The target is a winged helix-turn-helix domain-containing protein from the Terrabacteria group: MLARIRVLTRRKGEVIIEKIEFGDLVLSLSTCELECNGKSIHLAYKEFEIMKLLMYHPKILTSKEELINSVWGNDREAIDNNVEAYISFLRKKLLFLKSKVTIKVIRKVGYHLEYSDA

The starting binder is an antibody Fv: VH: DVKLVESGGGLVKLGGSLKLSCAASGFNISLYVMSWVRQTPEKRLELVATIAGEDGKKYHPDTMKGRFTISRDNAKNTLYLQMSSLKSEDTALYYCARGSRYHPFILEYWGQGTTLTVSS VL: DVVMTQTPLSLPVSLGDPASISCRSSQSLLDDNGDNELHWYLQKPGQSPKLLIYKASNRASGVPDKFSGSGSGTDFTLKISRVEAEDQGVYFCSQNLYFPATFGGGTKLEIK

A model of the two together, with the target as the first chain:
């Protein structure tokens, strides 16, 4: 299992999740920054929410509909094309970070992550 | 060492039911995508079902839905295939297969298979 | 479902000669990352399938470099530079870009 969730602090009995890790990526939930090998980039809010879902469940196919429901809520009919656009933005940011993680699709089912260990 | 051992195959009448098992060792099945793939008497390979993720999300081809259900028992490190309403075309050798570590949906390890024969 | 068509169905080859197997898909297997989601398996007599090549051209662990894969989109080729007796069996191509994953009908390679 390469996906890990780190708990850094507790407040008033609550467990606060601060970071999610997968492959060479670390996502900071407090800053919305994605880090790879000492290099980081800020994620726009919807990029952050999508990446959080994918990194939290890297071994599950997450459908476009599940992404819309989780990230856009009740406005989903107006935003189908936006999921594909935000995936494209995330792919560019992964390229900038030189991450070995890729966002993959199994068509008509959903998105998942791969990590090249080479 | 990764090892997958299928069992529970046999002779079943049309419309019958059977549950296949796959005992896994050398890895934790909850950490990998697991699939059932069958090989027909004509030697064609067909995906039957896939299970993935810690919560065990299940994926079945449309031709298998309602008749076949993949499941697992993480404590026993064992994969299952529940089959019902069996048809003659379900006669096949059933393989348990594991996805690779970093390419989860590419099947890297296969068991030896267990044979189901559906008789009229 | 994506149909995978292999040719030839039977491939008799002399020891030491090269062999070439073709796989054609009914839909492009080139994904948005530039990967071709086409994989090759070898099933030796009496054995289960074993992953040989993944993503069109990458050899799986422990696979000798006499095996090479090429192609993109809908047309793919597996080549064996020098066939030995241990290479006999049925070769399958497979795709997993579209659910469900599907397999070709197989190519039986035999020493003549």
């Amino acid at each position: 299992m390469l996906a890990r969730i780190r708990v850094l602090t507790r407040r008033k009995g609550e467990v606060i999740i601060e970071k999610i890790e997968f492959g060479d990526l670390v996502l900071s939930l407090s800053t919305c920054e994605l880090e790879c090998n000492g290099k980081s980039i800020h994620l726009a809010y919807k990029e952050f929410e999508i990446m959080k879902l994918l990194m939290y469940h890297p071994k599950i196919l997450t459908s476009k509909e599940e992404l819309i429901n989780s990230v856009w809520g009740n406005d989903r009919e107006a935003i189908d094309n936006n999921v594909e656009a935000y995936i494209s933005f995330l792919r560019k940011k992964l390229l900038f970070l030189k991450s070995k993680v890729t966002i993959k699709v199994i068509r008509k089912v959903g998105y998942h992550l791969e990590y090249s260990d080479a | 060492d990764v090892k997958l051992v299928e069992s529970g195959g046999g002779l079943v009448k049309l419309g019958g039911s059977l549950k296949l098992s796959c005992a896994a060792s050398g890895f934790n099945i909850s950490l990998y995508v697991m699939s059932w793939v069958r090989q027909t008497p004509e030697k064609r390979l067909e995906l039957v079902a896939t299970i993935a993720g810690e919560d065990g999300k299940k994926y079945h081809p449309d031709t298998m839905k309602g008749r076949f259900t993949i499941s697992r028992d993480n404590a026993k490190n064992t994969l299952y295939l529940q089959m019902s309403s069996l048809k003659s075309e379900d006669t096949a050798l059933y393989y348990c297969a594991r996805g690779s570590r970093y390419h989860p949906f590419i099947l890297e390890y296969w068991g030896q298979g267990t044979t189901l024969t559906v008789s009229s | 479902d994506v149909v995978m068509t292999q040719t030839p169905l039977s491939l008799p080859v002399s020891l030491g000669d090269p062999a070439s197997i073709s796989c054609r898909s009914s839909q492009s297997l080139l994904d948005d990352n530039g990967d071709n989601e086409l994989h090759w398996y070898l099933q030796k007599p009496g054995q289960s399938p074993k992953l040989l090549i993944y993503k069109a051209s990458n050899r799986a662990s422990g696979v000798p470099d006499k095996f090479s894969g090429s192609g993109s989109g809908t047309d793919f080729t597996l080549k064996i530079s020098r066939v030995e007796a241990e290479d006999q069996g049925v070769y399958f191509c497979s795709q997993n870009l579209y659910f469900p994953a599907t397999f070709g009908g197989g190519t039986k390679l035999e020493i003549k």

H: and L: mark the binder's heavy and light chains, target residues carry no prefix, and numbering runs sequentially along each chain. The heavy chain faces the target loop at K59, I60 and L61 and the strand around H112 and E114. The light chain meets K104, R107 and the helix residue R91. All structures and outcomes here are computed, not measured.

Round 1 combines H:P104H, L:D32Q and L:N33V. The proline grazes H112, L113 and E114, the aspartate forms salt bridges with R91 and R107, and the asparagine hydrogen-bonds to R91 and the I103 backbone. The variant scores far below the start, and the model cannot place it reliably. Lost polar pairing or an altered CDR-H3 shape could be responsible.

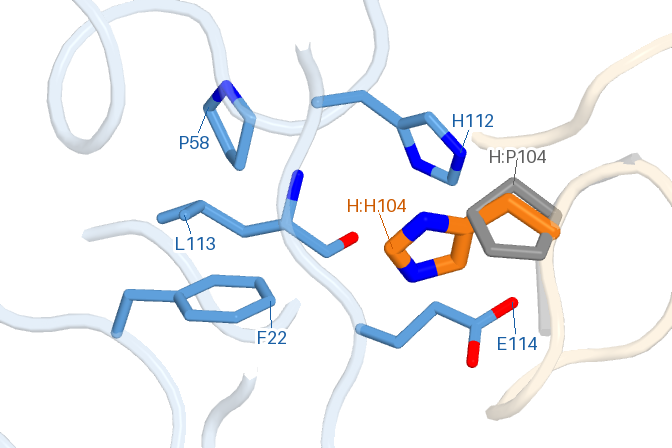
H:P104H near H112, L113 and E114, overlaid on the earlier pose, with the old side chain gray, the new one orange and target residues blue. Only one of the repeated predictions is pictured each time, with dashes for its possible hydrogen bonds; the text follows the consensus of the predictions, so the two can differ.

Round 2 tries H:A52E, at a CDR-H2 alanine that just brushes K59 and I60. Predicted affinity decreases sharply. No dependable binding geometry emerges, perhaps because the space is too tight for glutamate.

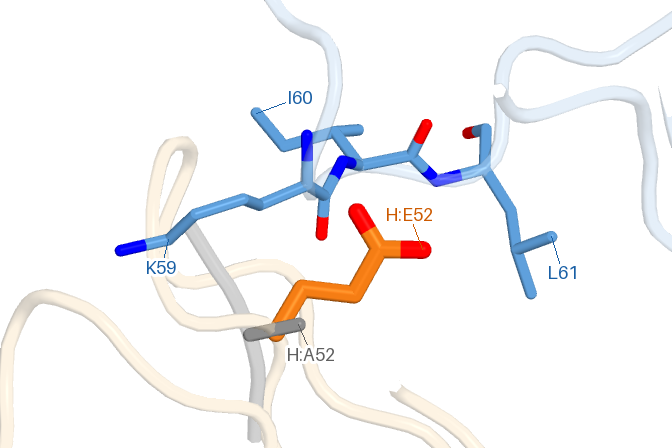
H:A52E beside K59, I60 and L61, overlaid on the earlier pose.

Round 3 makes H:A52R, H:S100D and H:P104L. The alanine and proline touch the target only lightly, and the serine has no lasting contact. This design is far less likely to bind, by the model. Its placement is uncertain, and no single substitution can be blamed.

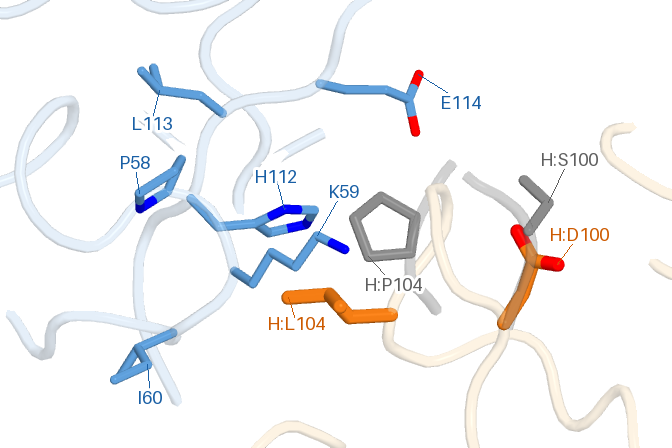
H:P104L and H:S100D with target residues P58 to I60 and H112 to E114.

Round 4 introduces H:D55L, where the aspartate hardly reaches H57. The variant scores above the start and becomes the best design so far. Leucine rests against H57, and a nonpolar side chain probably covers that ring at less cost than an aspartate, which must shed water.

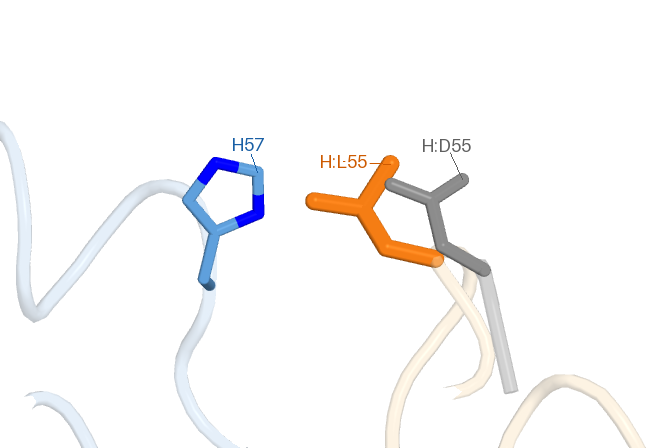
H:D55L next to H57.

Round 5 applies H:A52E to this new background, where the alanine lies against I60. The substitution is predicted to be harmful. Glutamate keeps that contact and hydrogen-bonds to the L61 backbone, while H:E54 bonds to H57 and H:L55 reaches I60. However, H:K57 leaves I60 and H:Y59 loses its own bond to L61, suggesting that the larger residue displaces useful neighbors.

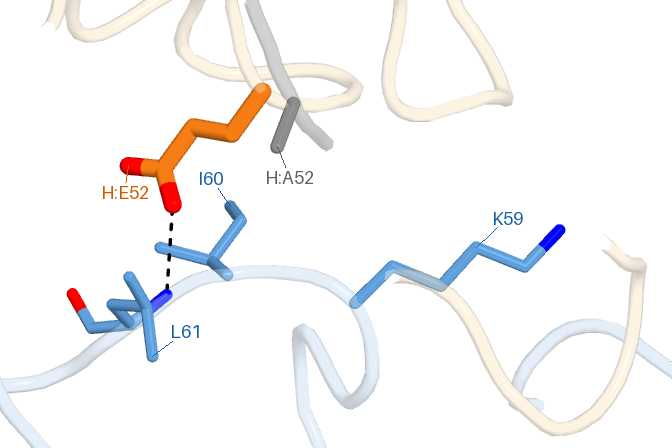
H:A52E with K59, I60 and L61.

Round 6 tests H:V33R, at a CDR-H1 valine in faint contact with K59. Predicted affinity decreases steeply, and the model finds no convincing complex. A long, positive side chain beside a lysine may bring both crowding and repulsion.

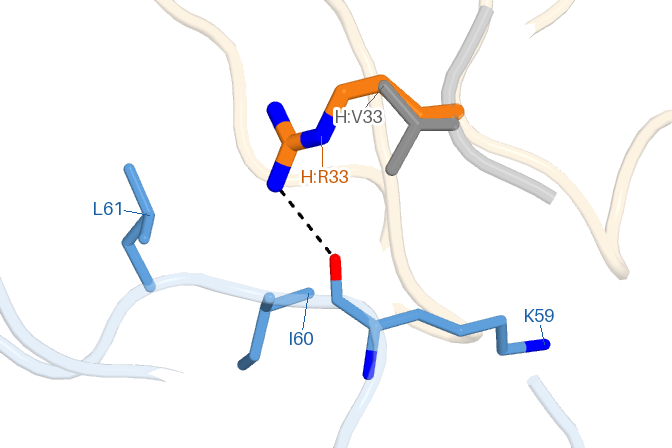
H:V33R near K59, I60 and L61.

Round 7 makes L:D32S, replacing the aspartate that pairs with R91 and R107. It scores below the best design so far. Serine manages only a hydrogen bond to R91, so the negative charge between these arginines appears to matter.

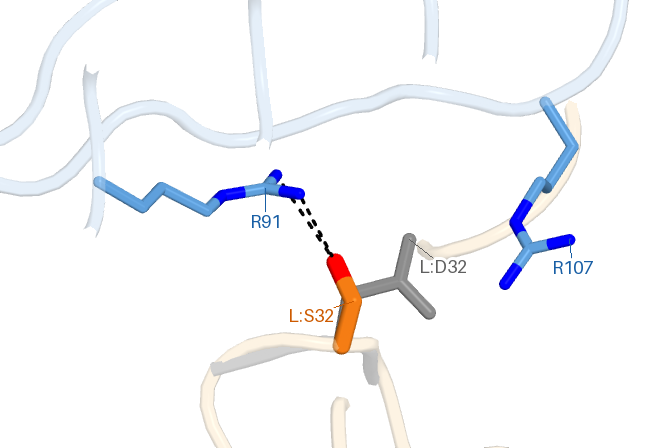
L:D32S with R91 and R107.

Round 8 joins L:D32S to H:L55R and L:N33E. The original residues pair with the arginines, cover H57, and bond to R91 and the I103 backbone, respectively. The result is much less likely to bind, by the model. Serine again bonds only to R91, H:R55 meets I60 instead of H57, and L:E33 forms a salt bridge with R91 but lacks the backbone bond. The drop exceeds that of L:D32S alone, so one or both added substitutions probably contribute.

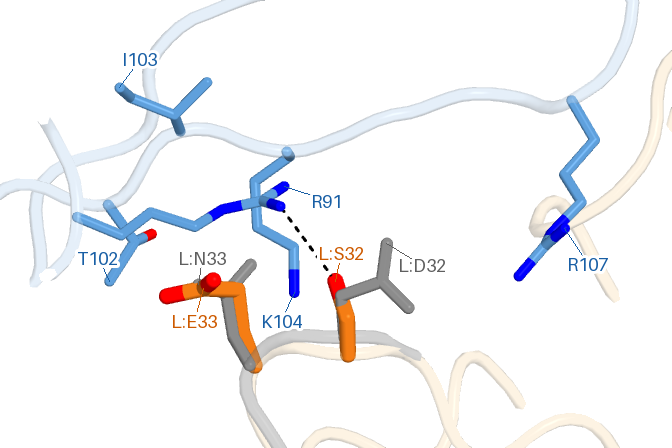
L:N33E and L:D32S among R91, I103, K104 and R107.

Round 9 reverses a charge with H:R101E, at a CDR-H3 arginine that leans on M1. Predicted affinity increases, and the substitution is carried forward. Glutamate hydrogen-bonds to the M1 backbone, and L:F99 gains a backbone-to-backbone bond with R107. An acid may better suit the target's amino terminus and this generally basic surface.

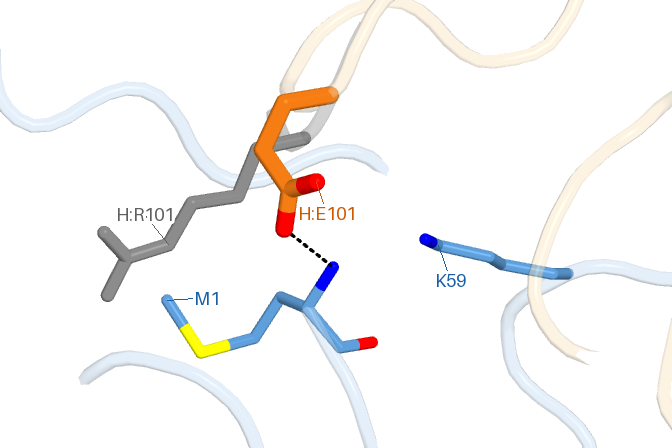
H:R101E near M1 and K59.

Round 10 combines H:Y102F, H:F105Y and L:F99Y. H:Y102 now only skims M1, E114 and Y115. H:F105 nestles against L61, I106 and H112, while L:F99 touches V109 and bonds to the R107 backbone. The set is predicted to be helpful, and all three are kept. H:F102 lies against S116. Both new tyrosines retain the earlier contacts, with H:Y105 adding a hydrogen bond to the K59 backbone and L:Y99 reaching I106. H:L55 also gains I60, and H:P104 settles against H112. A closer fit is plausible, though the credit belongs to the group.

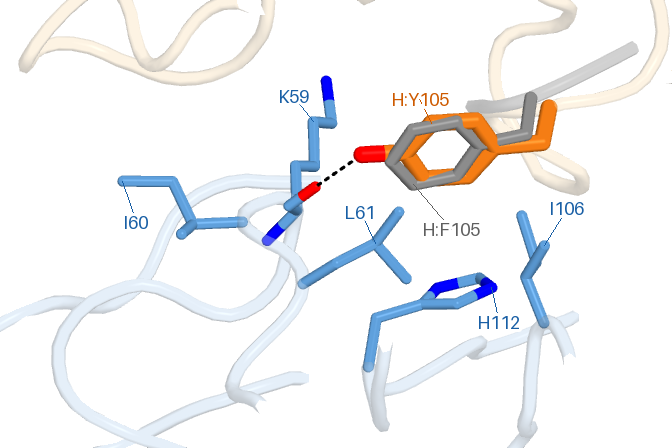
H:F105Y amid K59, L61, I106 and H112.

Round 11 revisits those positions with H:F102R, H:Y105W and L:Y99F. The outgoing residues contact S116, the patch around L61, and I106, R107 and V109, respectively. The variant scores below the best design so far. Arginine forms a salt bridge with D117, tryptophan keeps the tyrosine's partners, and L:F99 lets go of I106. That lost contact may matter, but this round cannot separate the effects.

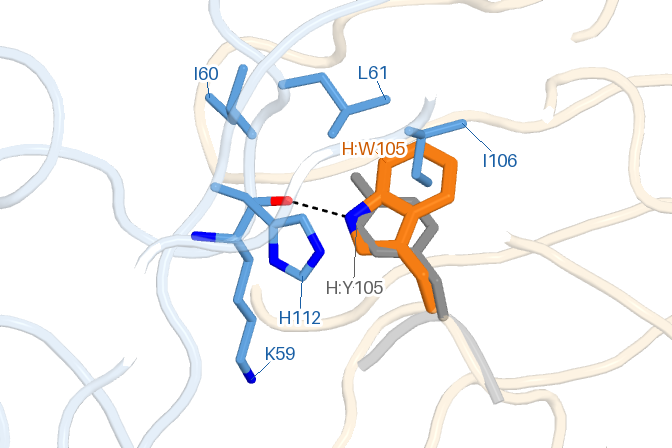
H:Y105W with K59, L61, I106 and H112.

Round 12 returns to H:A52E, with the alanine again only brushing K59 and I60. Predicted affinity decreases greatly. Glutamate presses against I60 and L61 and bonds to the L61 backbone, and H:E54 bonds to H57, but H:Y59 again loses its bond to L61. Across three backgrounds, the likely lesson is that glutamate is too large or too polar for this spot.

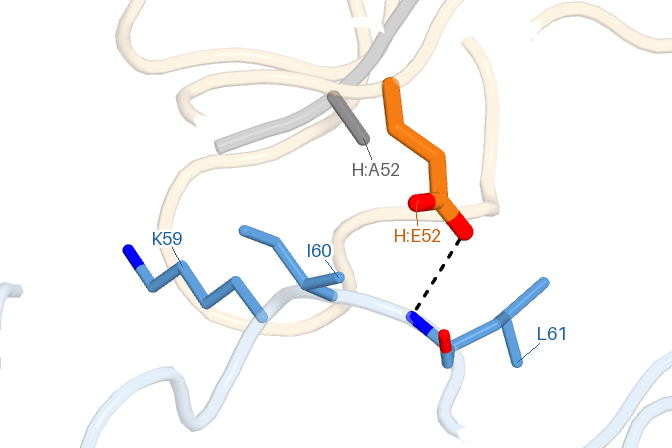
H:A52E alongside K59, I60 and L61.

Round 13 isolates H:Y105W, at the tyrosine that bonds to the K59 backbone and contacts L61, I106 and H112. The design is less likely to bind, by the model. Tryptophan preserves these interactions, but its neighbors shift: H:L55 loses I60, H:P104 loses H112 and L:Y99 loses I106. H:A52 gains I60 and H:F102 gains D117, apparently without compensating. The bigger ring may wedge the surrounding interface apart.

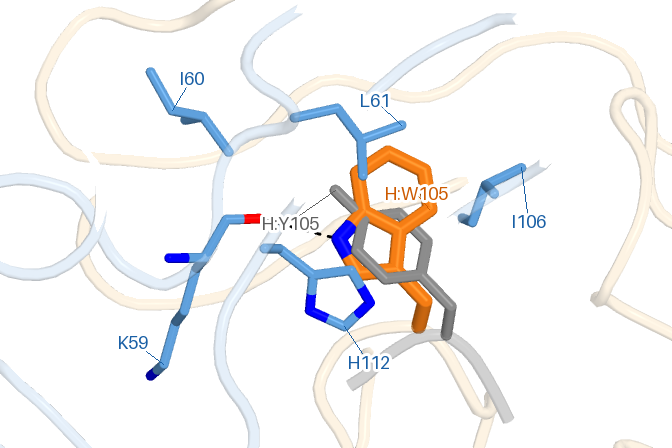
H:Y105W surrounded by K59, L61, I106 and H112.

Round 14 isolates H:F102R, replacing the ring that lies against S116. It is predicted to be harmless but no improvement, so phenylalanine stays. Arginine trades that contact for a salt bridge with D117, which may be too exposed to water to add much. The loss in round 11 therefore probably comes from the other substitutions.

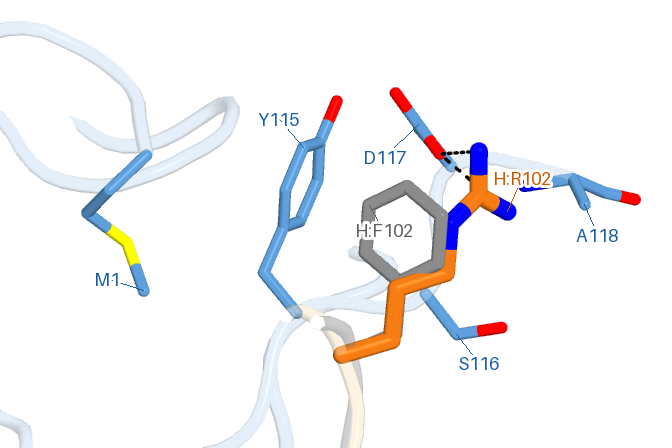
H:F102R near Y115, S116 and D117.

Round 15 tries L:D31E, lengthening an acid that pairs with K104. It scores below the best design so far. Glutamate keeps the salt bridge, lies along K104 and V105, and bonds to the V105 backbone, while L:E37 is no longer close to the like-charged E114. Yet L:N33 loses its bond to the I103 backbone, suggesting that the extra length disturbs the fit of CDR-L1.

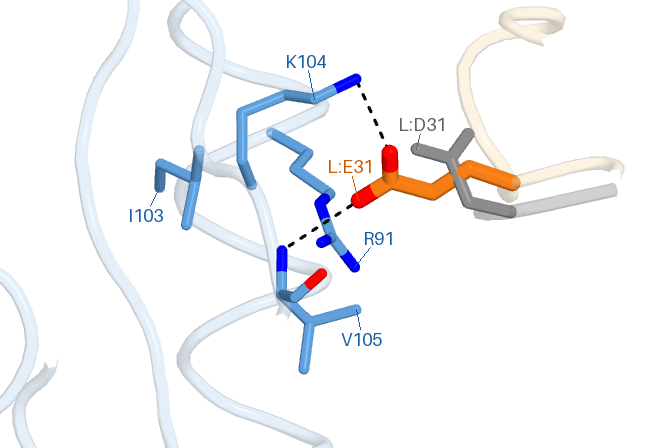
L:D31E beside I103, K104 and V105.

The overall best is the round 10 design, carrying H:D55L, H:R101E, H:Y102F, H:F105Y and L:F99Y. It scores far above the start, and its interface is modelled with confidence.

Its sequence is: VH: DVKLVESGGGLVKLGGSLKLSCAASGFNISLYVMSWVRQTPEKRLELVATIAGELGKKYHPDTMKGRFTISRDNAKNTLYLQMSSLKSEDTALYYCARGSEFHPYILEYWGQGTTLTVSS VL: DVVMTQTPLSLPVSLGDPASISCRSSQSLLDDNGDNELHWYLQKPGQSPKLLIYKASNRASGVPDKFSGSGSGTDFTLKISRVEAEDQGVYFCSQNLYYPATFGGGTKLEIK

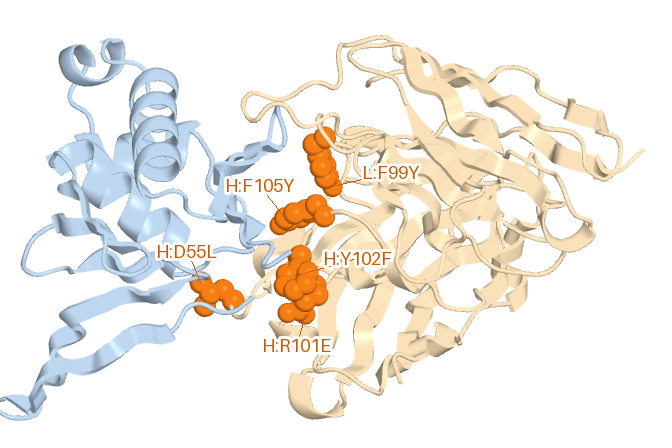
The final complex, with the target pale blue, the binder pale orange and side chains that differ from the start as orange spheres.

Against this target, the predictions favor an acidic CDR-L1 facing the basic residues: aspartate at L:31 for K104, aspartate at L:32 for R91 and R107, and L:D35 and L:E37 also pairing with K104. They favor aromatic rings over L61, I106, V109 and H112, with tyrosines at H:105 and L:99 in the best combination. Leucine suits H:55 beside H57 and I60, and glutamate suits H:101 near M1, while H:102 accepts phenylalanine or arginine.

The predictions also favor keeping the small residues H:A52 and H:V33 and the backbone bonds made by H:Y59 and L:N33. They argue against removing the charge at L:32, lengthening L:31 or enlarging H:105 to tryptophan. A new contact is not expected to pay if it pushes neighbors off theirs.